# Designing a minibinder against an MntA antitoxin

The target is a type VII toxin-antitoxin system MntA family adenylyltransferase antitoxin from Gammaproteobacteria: MPQSGQATENATLQAVRALLPALVAQGVSTVIVFGSAARNALHFDSDLDIAVQLAQPLCLAKRQQLIELLTLATGRAIDLIDLRTVGEPLRGQILHTGIRLHGSTEDYANIMQKHVYDMEDFMPYVARLHQERQKAWLK

The starting design is an 85-residue minibinder: MTRDEAIKAVEEVLNSDSDDIDEALELYDEHKKDIKEVVKESNESKFSAEEKEEQAELLAIMLTLVIILSYYIIDLVKKEMEENQ

Predicted starting complex, target first:
């Protein structure tokens, strides 16, 4: 049998997958798990970091409904992120390290486009840092 | 660019052991231009529902590549700055 830490999906991810029909019934169209659950690095008291998208930004009532469903299903405190309103750098972290459990390719591509667009202002700065260090080093 | 070409490009980046930041930046810029062309083509063409799904998949792969490249470049520049202090 595999040892602890093998590529077996953890119980928290399994619980979220099992909850997907209920989440979809609540209007959720995209579900991405990130953070320690995605890295398979959960401790007994770790929060579940989860990002969702609905047709509209989460209002308080809907946010609380989703947190209650997720808490009951996983037994964990929930850090719920709204993909419609999330900003950088968290959006990039979710896209880079998260596990998409549910959602269309089109919706996911739209979220990625927003991230790439925001990176257009940052990447020239990164390139200049490299160029300036390279010039200083060669002198 | 075809879907198979985009998948191969992603695999090449993921398997790269290159630490040449200038090459990575050139690749990043090239793939961004490719994304702009795909988006323009998608906006100007009448696509069936099946073709729209195929375009969304191609765009998702290309965006994934650009995202991976951007984080790879950032990590390389960070290491360069730490080594040179």
């Amino acid at each position: 049998m595999p040892q602890s830490g093998q590529a077996t999906e953890n119980a928290t991810l399994q619980a979220v997958r099992a909850l997907l029909p209920a989440l979809v019934a609540q209007g959720v169209s995209t579900v991405i798990v990130f953070g320690s659950a995605a890295r398979n690095a959960l401790h007994f008291d770790s929060d579940l970091d989860i990002a969702v998208q609905l047709a509209q930004p989460l209002c308080l009532a809907k946010r609380q409904q989703l947190i209650e469903l997720l808490t009951l299903a996983t037994g964990r405190a929930i850090d719920l992120i709204d993909l419609r309103t999330v900003g950088e750098p968290l959006r990039g972290q979710i896209l880079h390290t998260g596990i998409r459990l549910h959602g269309s390719t089109e919706d996911y591509a739209n979220i990625m486009q927003k991230h790439v667009y925001d990176m257009e202002d940052f990447m020239p700065y990164v390139a200049r840092l490299h160029q300036e260090r390279q010039k200083a080093w060669l002198k | 660019m075809t879907r198979d070409e985009a998948i191969k490009a992603v695999e090449e980046v993921l398997n790269s052991d290159s630490d040449d930041i200038d090459e990575a930046l050139e690749l990043y810029d090239e793939h961004k231009k490719d994304i702009k062309e795909v988006v323009k083509e998608s906006n100007e063409s009448k696509f069936s529902a099946e073709e729209k799904e195929e375009q969304a998949e191609l765009l998702a792969i290309m965006l994934t590549l650009v995202i991976i490249l951007s984080y790879y470049i950032i990590d390389l520049v960070k290491k360069e700055m730490e080594e040179n202090q």

The site is a largely helical surface. The binder's helix 3 lies along target residues Met112, Val116, Met123 and Val126, while its helix 2 runs beside Glu120, Ala127 and His130. Below, residues numbered up to 85 belong to the binder and higher numbers to the target.

All structures and binding outcomes here are computed, not measured. Each mutant is built from, and compared with, the best design so far, called the incumbent.

## The His130 edge and the face of helix 3

The first mutant combines I21S and V77E. Binder Ile21 rests against target His130, and Val77 against Val126. Predicted binding is greatly reduced, and no reliable binding arrangement emerges. Both mutations put polar groups in place of nonpolar contacts, but this mutant cannot separate their effects.

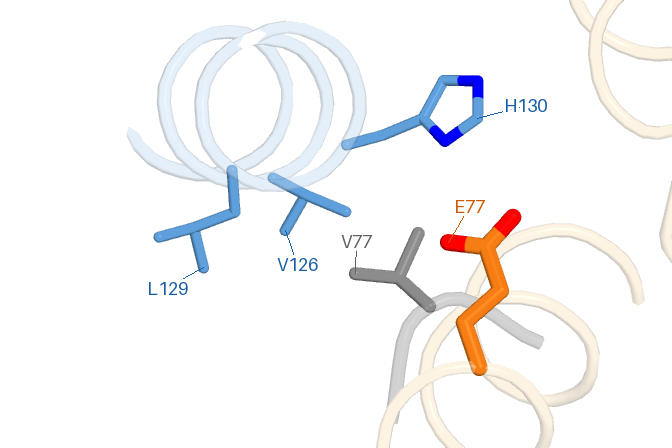
V77E laid onto the earlier design's pose near Val126, Leu129 and His130, with the old side chain gray, the new one orange and target residues blue. Each close-up shows one of several predicted models, with close polar atoms joined by dashes; the text follows the consensus of the predictions, so the two can differ.

L63W replaces a leucine nestled among target Ala109, Met112, Gln113 and Val116. The mutant ranks far lower, and its placement on the target is uncertain. The rigid indole is probably too large for this space.

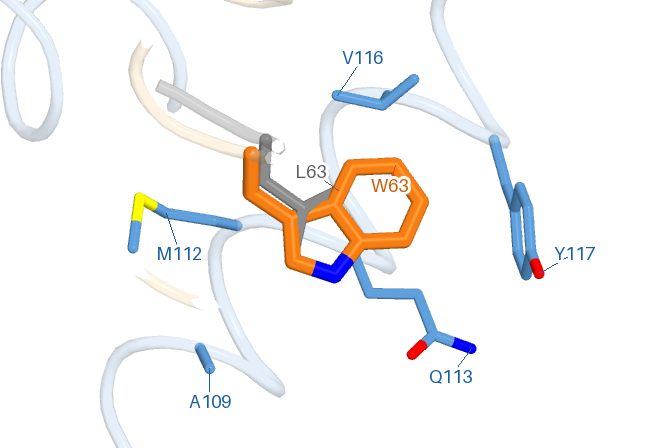
L63W beside target Ala109, Met112, Gln113, Val116 and Tyr117.

Y71L removes a tyrosine that lies against target Gly92 and His96 and hydrogen-bonds to the Gly92 backbone. This is predicted to diminish binding sharply, leaving no dependable model of the complex. Leucine offers neither a flat ring nor a hydroxyl, and either loss could matter.

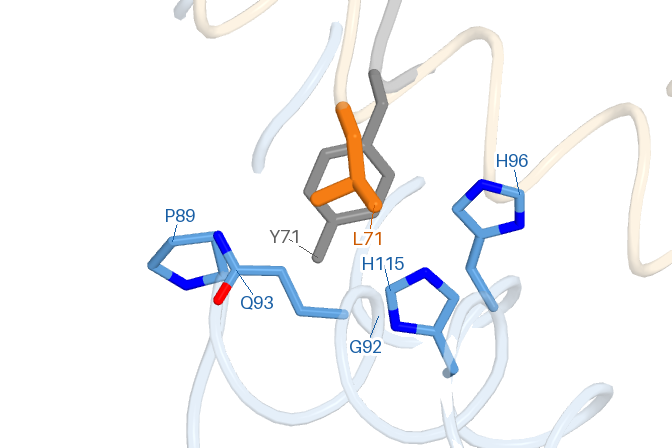
Y71L near target Gly92, Gln93, His96 and His115.

I68L and Y72R together change two helix 3 residues that have no persistent contact with the target. Predicted binding is improved, and the double mutant becomes the incumbent. Leu68 just grazes His96 and Arg72 makes no lasting contact, so the contacts neither explain the gain nor show which mutation supplies it.

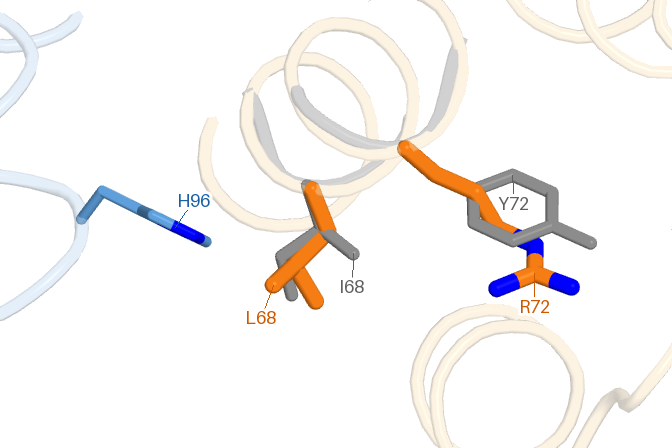
I68L and Y72R, with target His96.

I74V shortens a side chain that sits against target Phe122 and Met123. The mutant is expected to be a weaker binder. Val74 touches Val126 instead, and the backbone of binder Asn84 loses a hydrogen bond to Arg133. Valine probably lacks the reach to fill this hydrophobic patch.

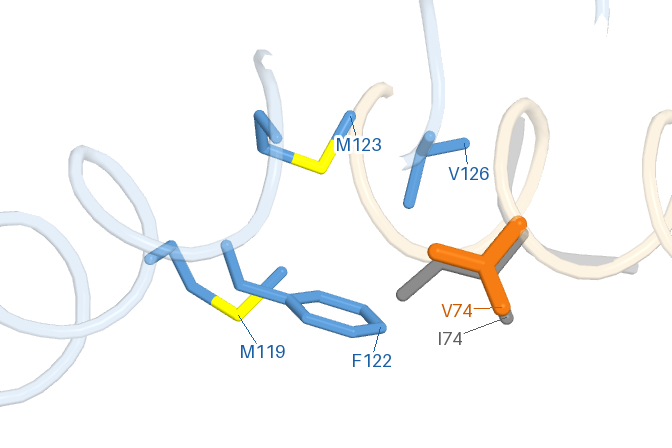
I74V among target Met119, Phe122, Met123 and Val126.

## The polar rim and the Val116 patch

D22V changes an aspartate that hydrogen-bonds to target His130 and Gln134. Predicted binding is much reduced, and the binder finds no convincing position. Valine's side chain cannot accept hydrogen bonds, which likely costs helix 2 an anchor.

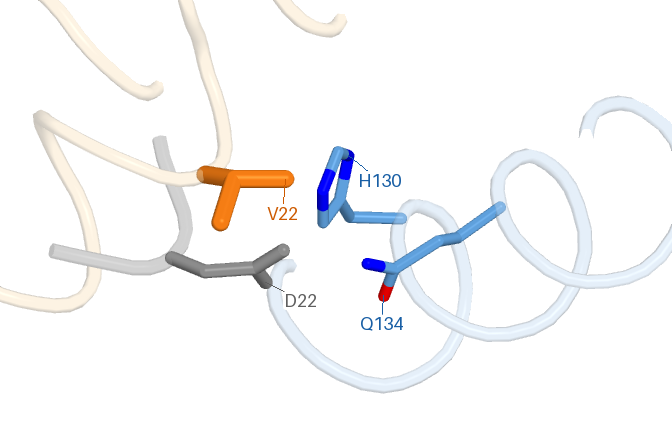
D22V near target His130 and Gln134.

L63F returns to the leucine between target Ala109, Met112, Gln113 and Val116. This mutant ranks lower. Phe63 keeps the other contacts but loses Ala109. Together with the larger penalty for tryptophan, this suggests that the space suits a compact aliphatic group better than a ring.

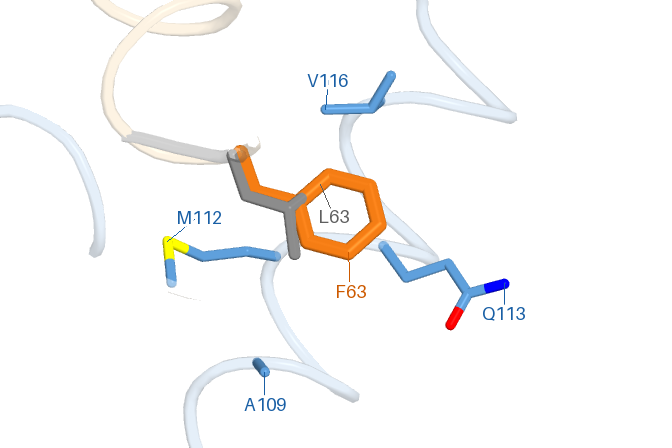
L63F among target Ala109, Met112, Gln113 and Val116.

I67A trims an isoleucine that contacts target Met112, His115 and Val116. The mutant is expected to be a far weaker binder. Ala67 only brushes those residues and His96. Neighbors gain contacts, including a hydrogen bond from Tyr71 to His115, while Asn84 loses its bond to Arg133. The gains apparently cannot make up for the missing hydrophobic bulk.

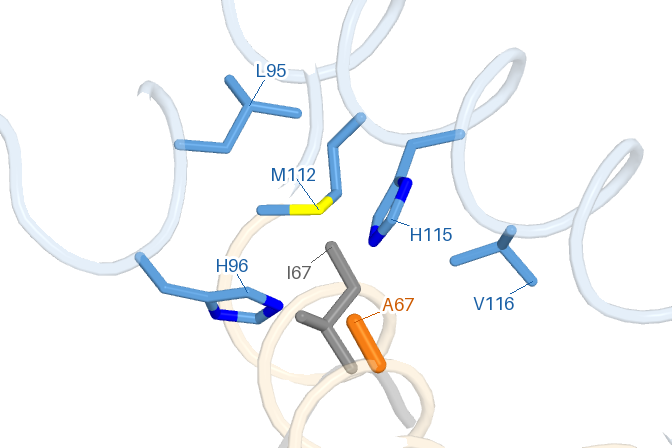
I67A facing target Leu95, His96, Met112, His115 and Val116.

## Along helix 2

K32L replaces a lysine that only skims target Glu120. It is predicted to boost binding, and Leu32 joins the incumbent. The leucine settles against Glu120, and binder Ile74 gains contact with Val126. Although lysine and glutamate carry opposite charges, they form no salt bridge here, and leucine may better cover the glutamate's nonpolar stem.

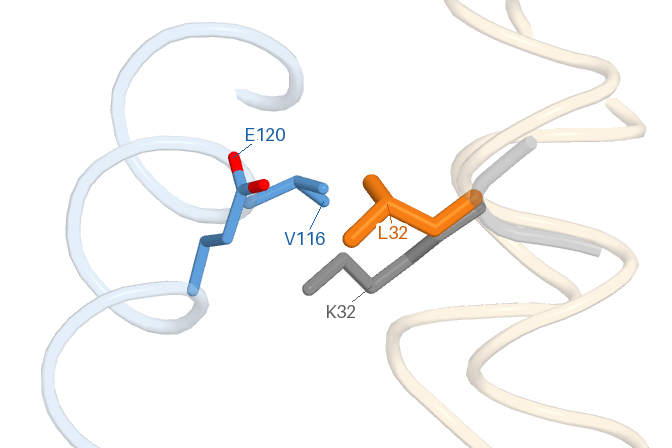
K32L beside target Val116 and Glu120.

L25V shortens the leucine that meets target Ala127. Predicted binding is reduced. Val25 still touches Ala127, and Ile67 gains His96, but Ile74 loses Phe122. Valine's shorter reach or lower helix propensity may alter how the binder sits.

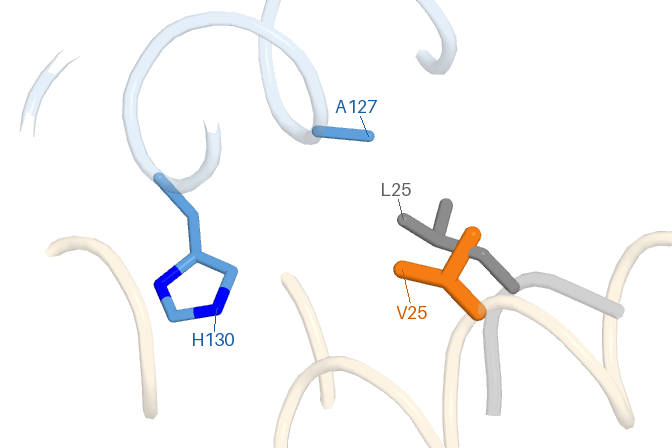
L25V near target Ala127 and His130.

I21S now appears alone, replacing the isoleucine against target His130. The mutant ranks far lower. Ser21 touches His130 and even hydrogen-bonds to it, but the binder shifts: Asp22 loses its own bond to His130, and Ile74 leaves Phe122 and Val126. Isoleucine's bulk probably holds this edge in place. This mutation could account for the first mutant's result, so the effect of V77E remains unknown.

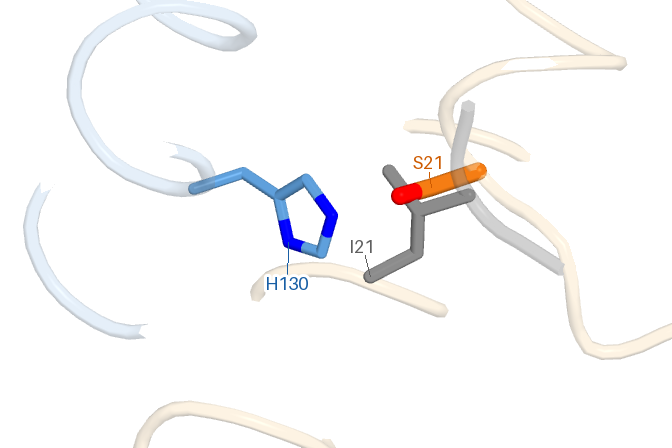
I21S beside target His130.

## Around Met123 and the margins

I73M swaps the isoleucine against target Met123 for a longer, unbranched residue. Predicted binding is strongly reduced. Met73 still touches Met123, yet the Asp22 bond to His130 and the Ile74 contact with Val126 disappear. Isoleucine's branched shape may help seat both helices.

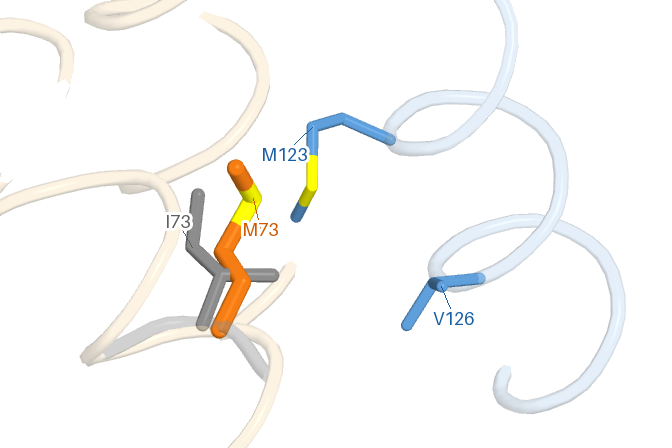
I73M near target Met123 and Val126.

I67V takes just one carbon from the isoleucine on target Met112, His115 and Val116. A weaker binder is expected. Val67 contacts His96 instead, Tyr71 loses its bond to the Gly92 backbone, and Met81 parts from Arg133. With alanine faring worse still, this position seems to need isoleucine's full volume.

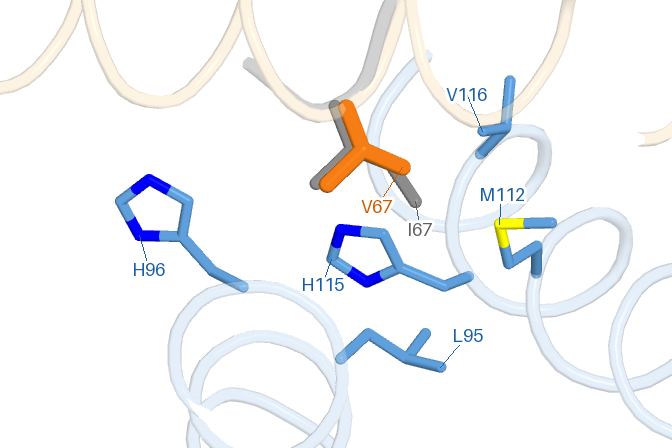
I67V facing target Leu95, His96, Met112, His115 and Val116.

L32Q puts an amide where leucine rests on target Glu120. The mutation is predicted to diminish binding. Gln32 keeps the contact but adds no hydrogen bond. Leucine thus outranks both glutamine and lysine, suggesting that nonpolar surface is what counts here.

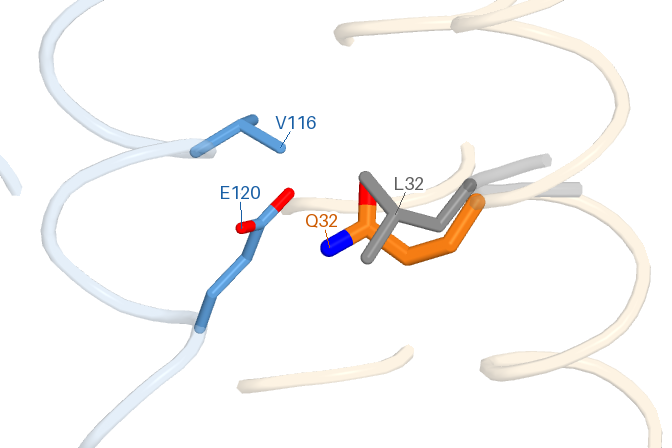
L32Q beside target Val116 and Glu120.

E83Y changes a glutamate at the end of helix 3 that has no regular partner on the target. Predicted binding is essentially unchanged, and the incumbent stays. Tyr83 lightly brushes Trp137, while Met81 loses contact with Arg133. The ring is probably too peripheral to add much.

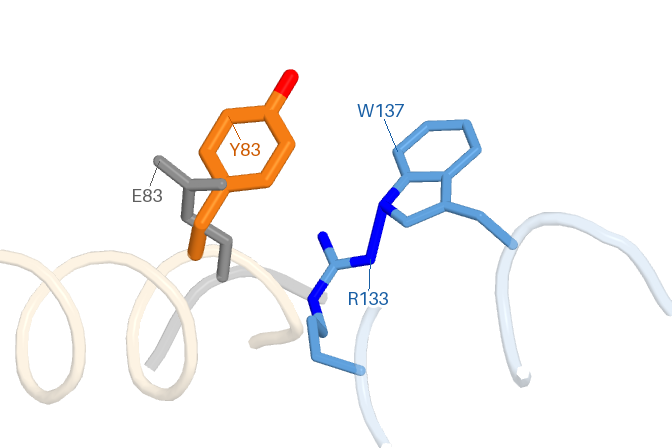
E83Y near target Arg133 and Trp137.

S70E lengthens a small residue that touches target Met123. The mutant ranks higher and becomes the incumbent. Glu70 hydrogen-bonds to His115 and lies along Met119 and Met123, although Ile74 loses Phe122. Glutamate likely fits because its stem covers the methionines while its carboxylate reaches a polar partner.

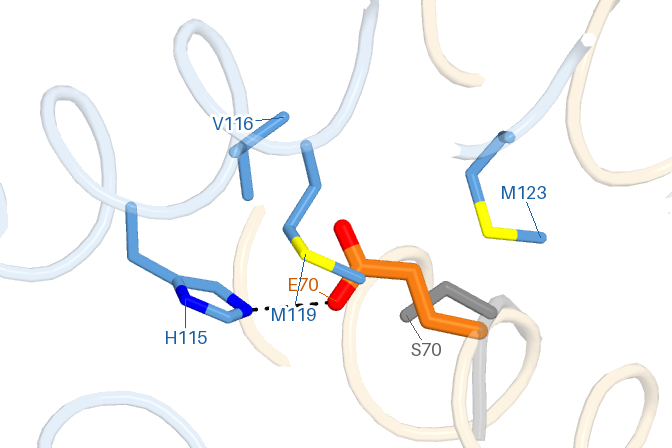
S70E among target His115, Val116, Met119 and Met123.

I74K puts a charge in place of the isoleucine that now contacts target Met123 and Val126. Predicted binding is reduced. Lys74 merely grazes Met119, and Glu70 presses closer to His115 while losing Met123. As with valine, the hydrophobic patch is probably left poorly filled.

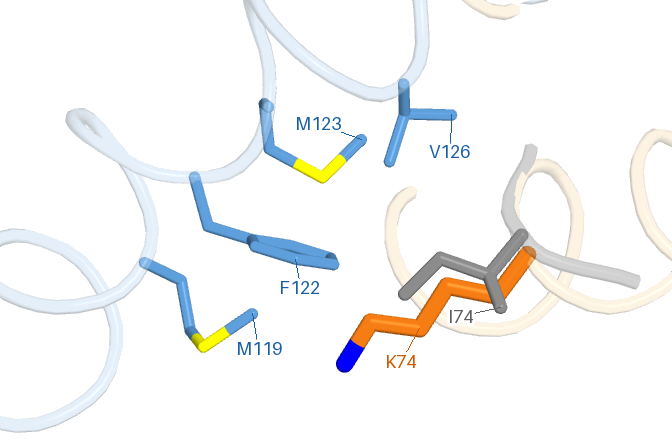
I74K among target Met119, Phe122, Met123 and Val126.

## The interface as a whole

The best design carries K32L, I68L, S70E and Y72R. It ranks far higher than the start, and its interface is predicted with confidence.

Its sequence is: MTRDEAIKAVEEVLNSDSDDIDEALELYDEHLKDIKEVVKESNESKFSAEEKEEQAELLAIMLTLVILLEYRIIDLVKKEMEENQ

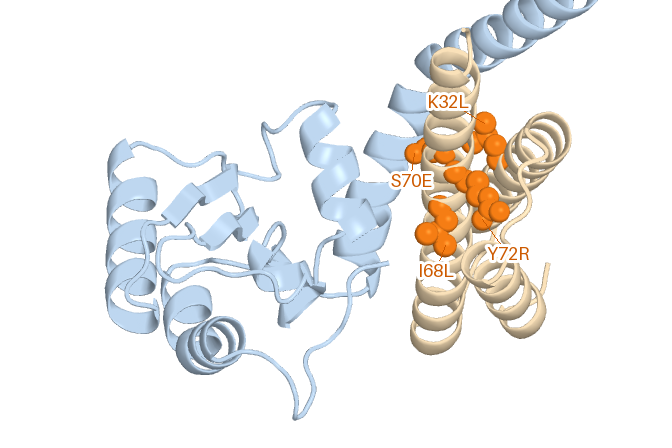
The final complex, with the target pale blue, the binder pale orange and side chains that differ from the start as orange spheres.

The predictions favor closely fitted aliphatic residues on binder helix 3: Leu63 and Ile67 around target Met112 and Val116, and Ile73 and Ile74 on Met123. On helix 2 they favor Ile21 against His130, Leu25 against Ala127 and Leu32 against Glu120.

Polar groups are favored where they reach a specific partner: Asp22 with target His130, Glu70 with His115, and Tyr71 with the backbone of Gly92 and Gln93. Leu68 and Arg72 are supported only as a pair.

The predictions argue against aromatic rings at binder position 63, smaller residues at 25, 67 and 74, methionine at 73, and trading the nonpolar side chains at 21, 32 and 74 for polar ones. They also disfavor replacing Asp22 or Tyr71 with aliphatic residues that cannot make their hydrogen bonds.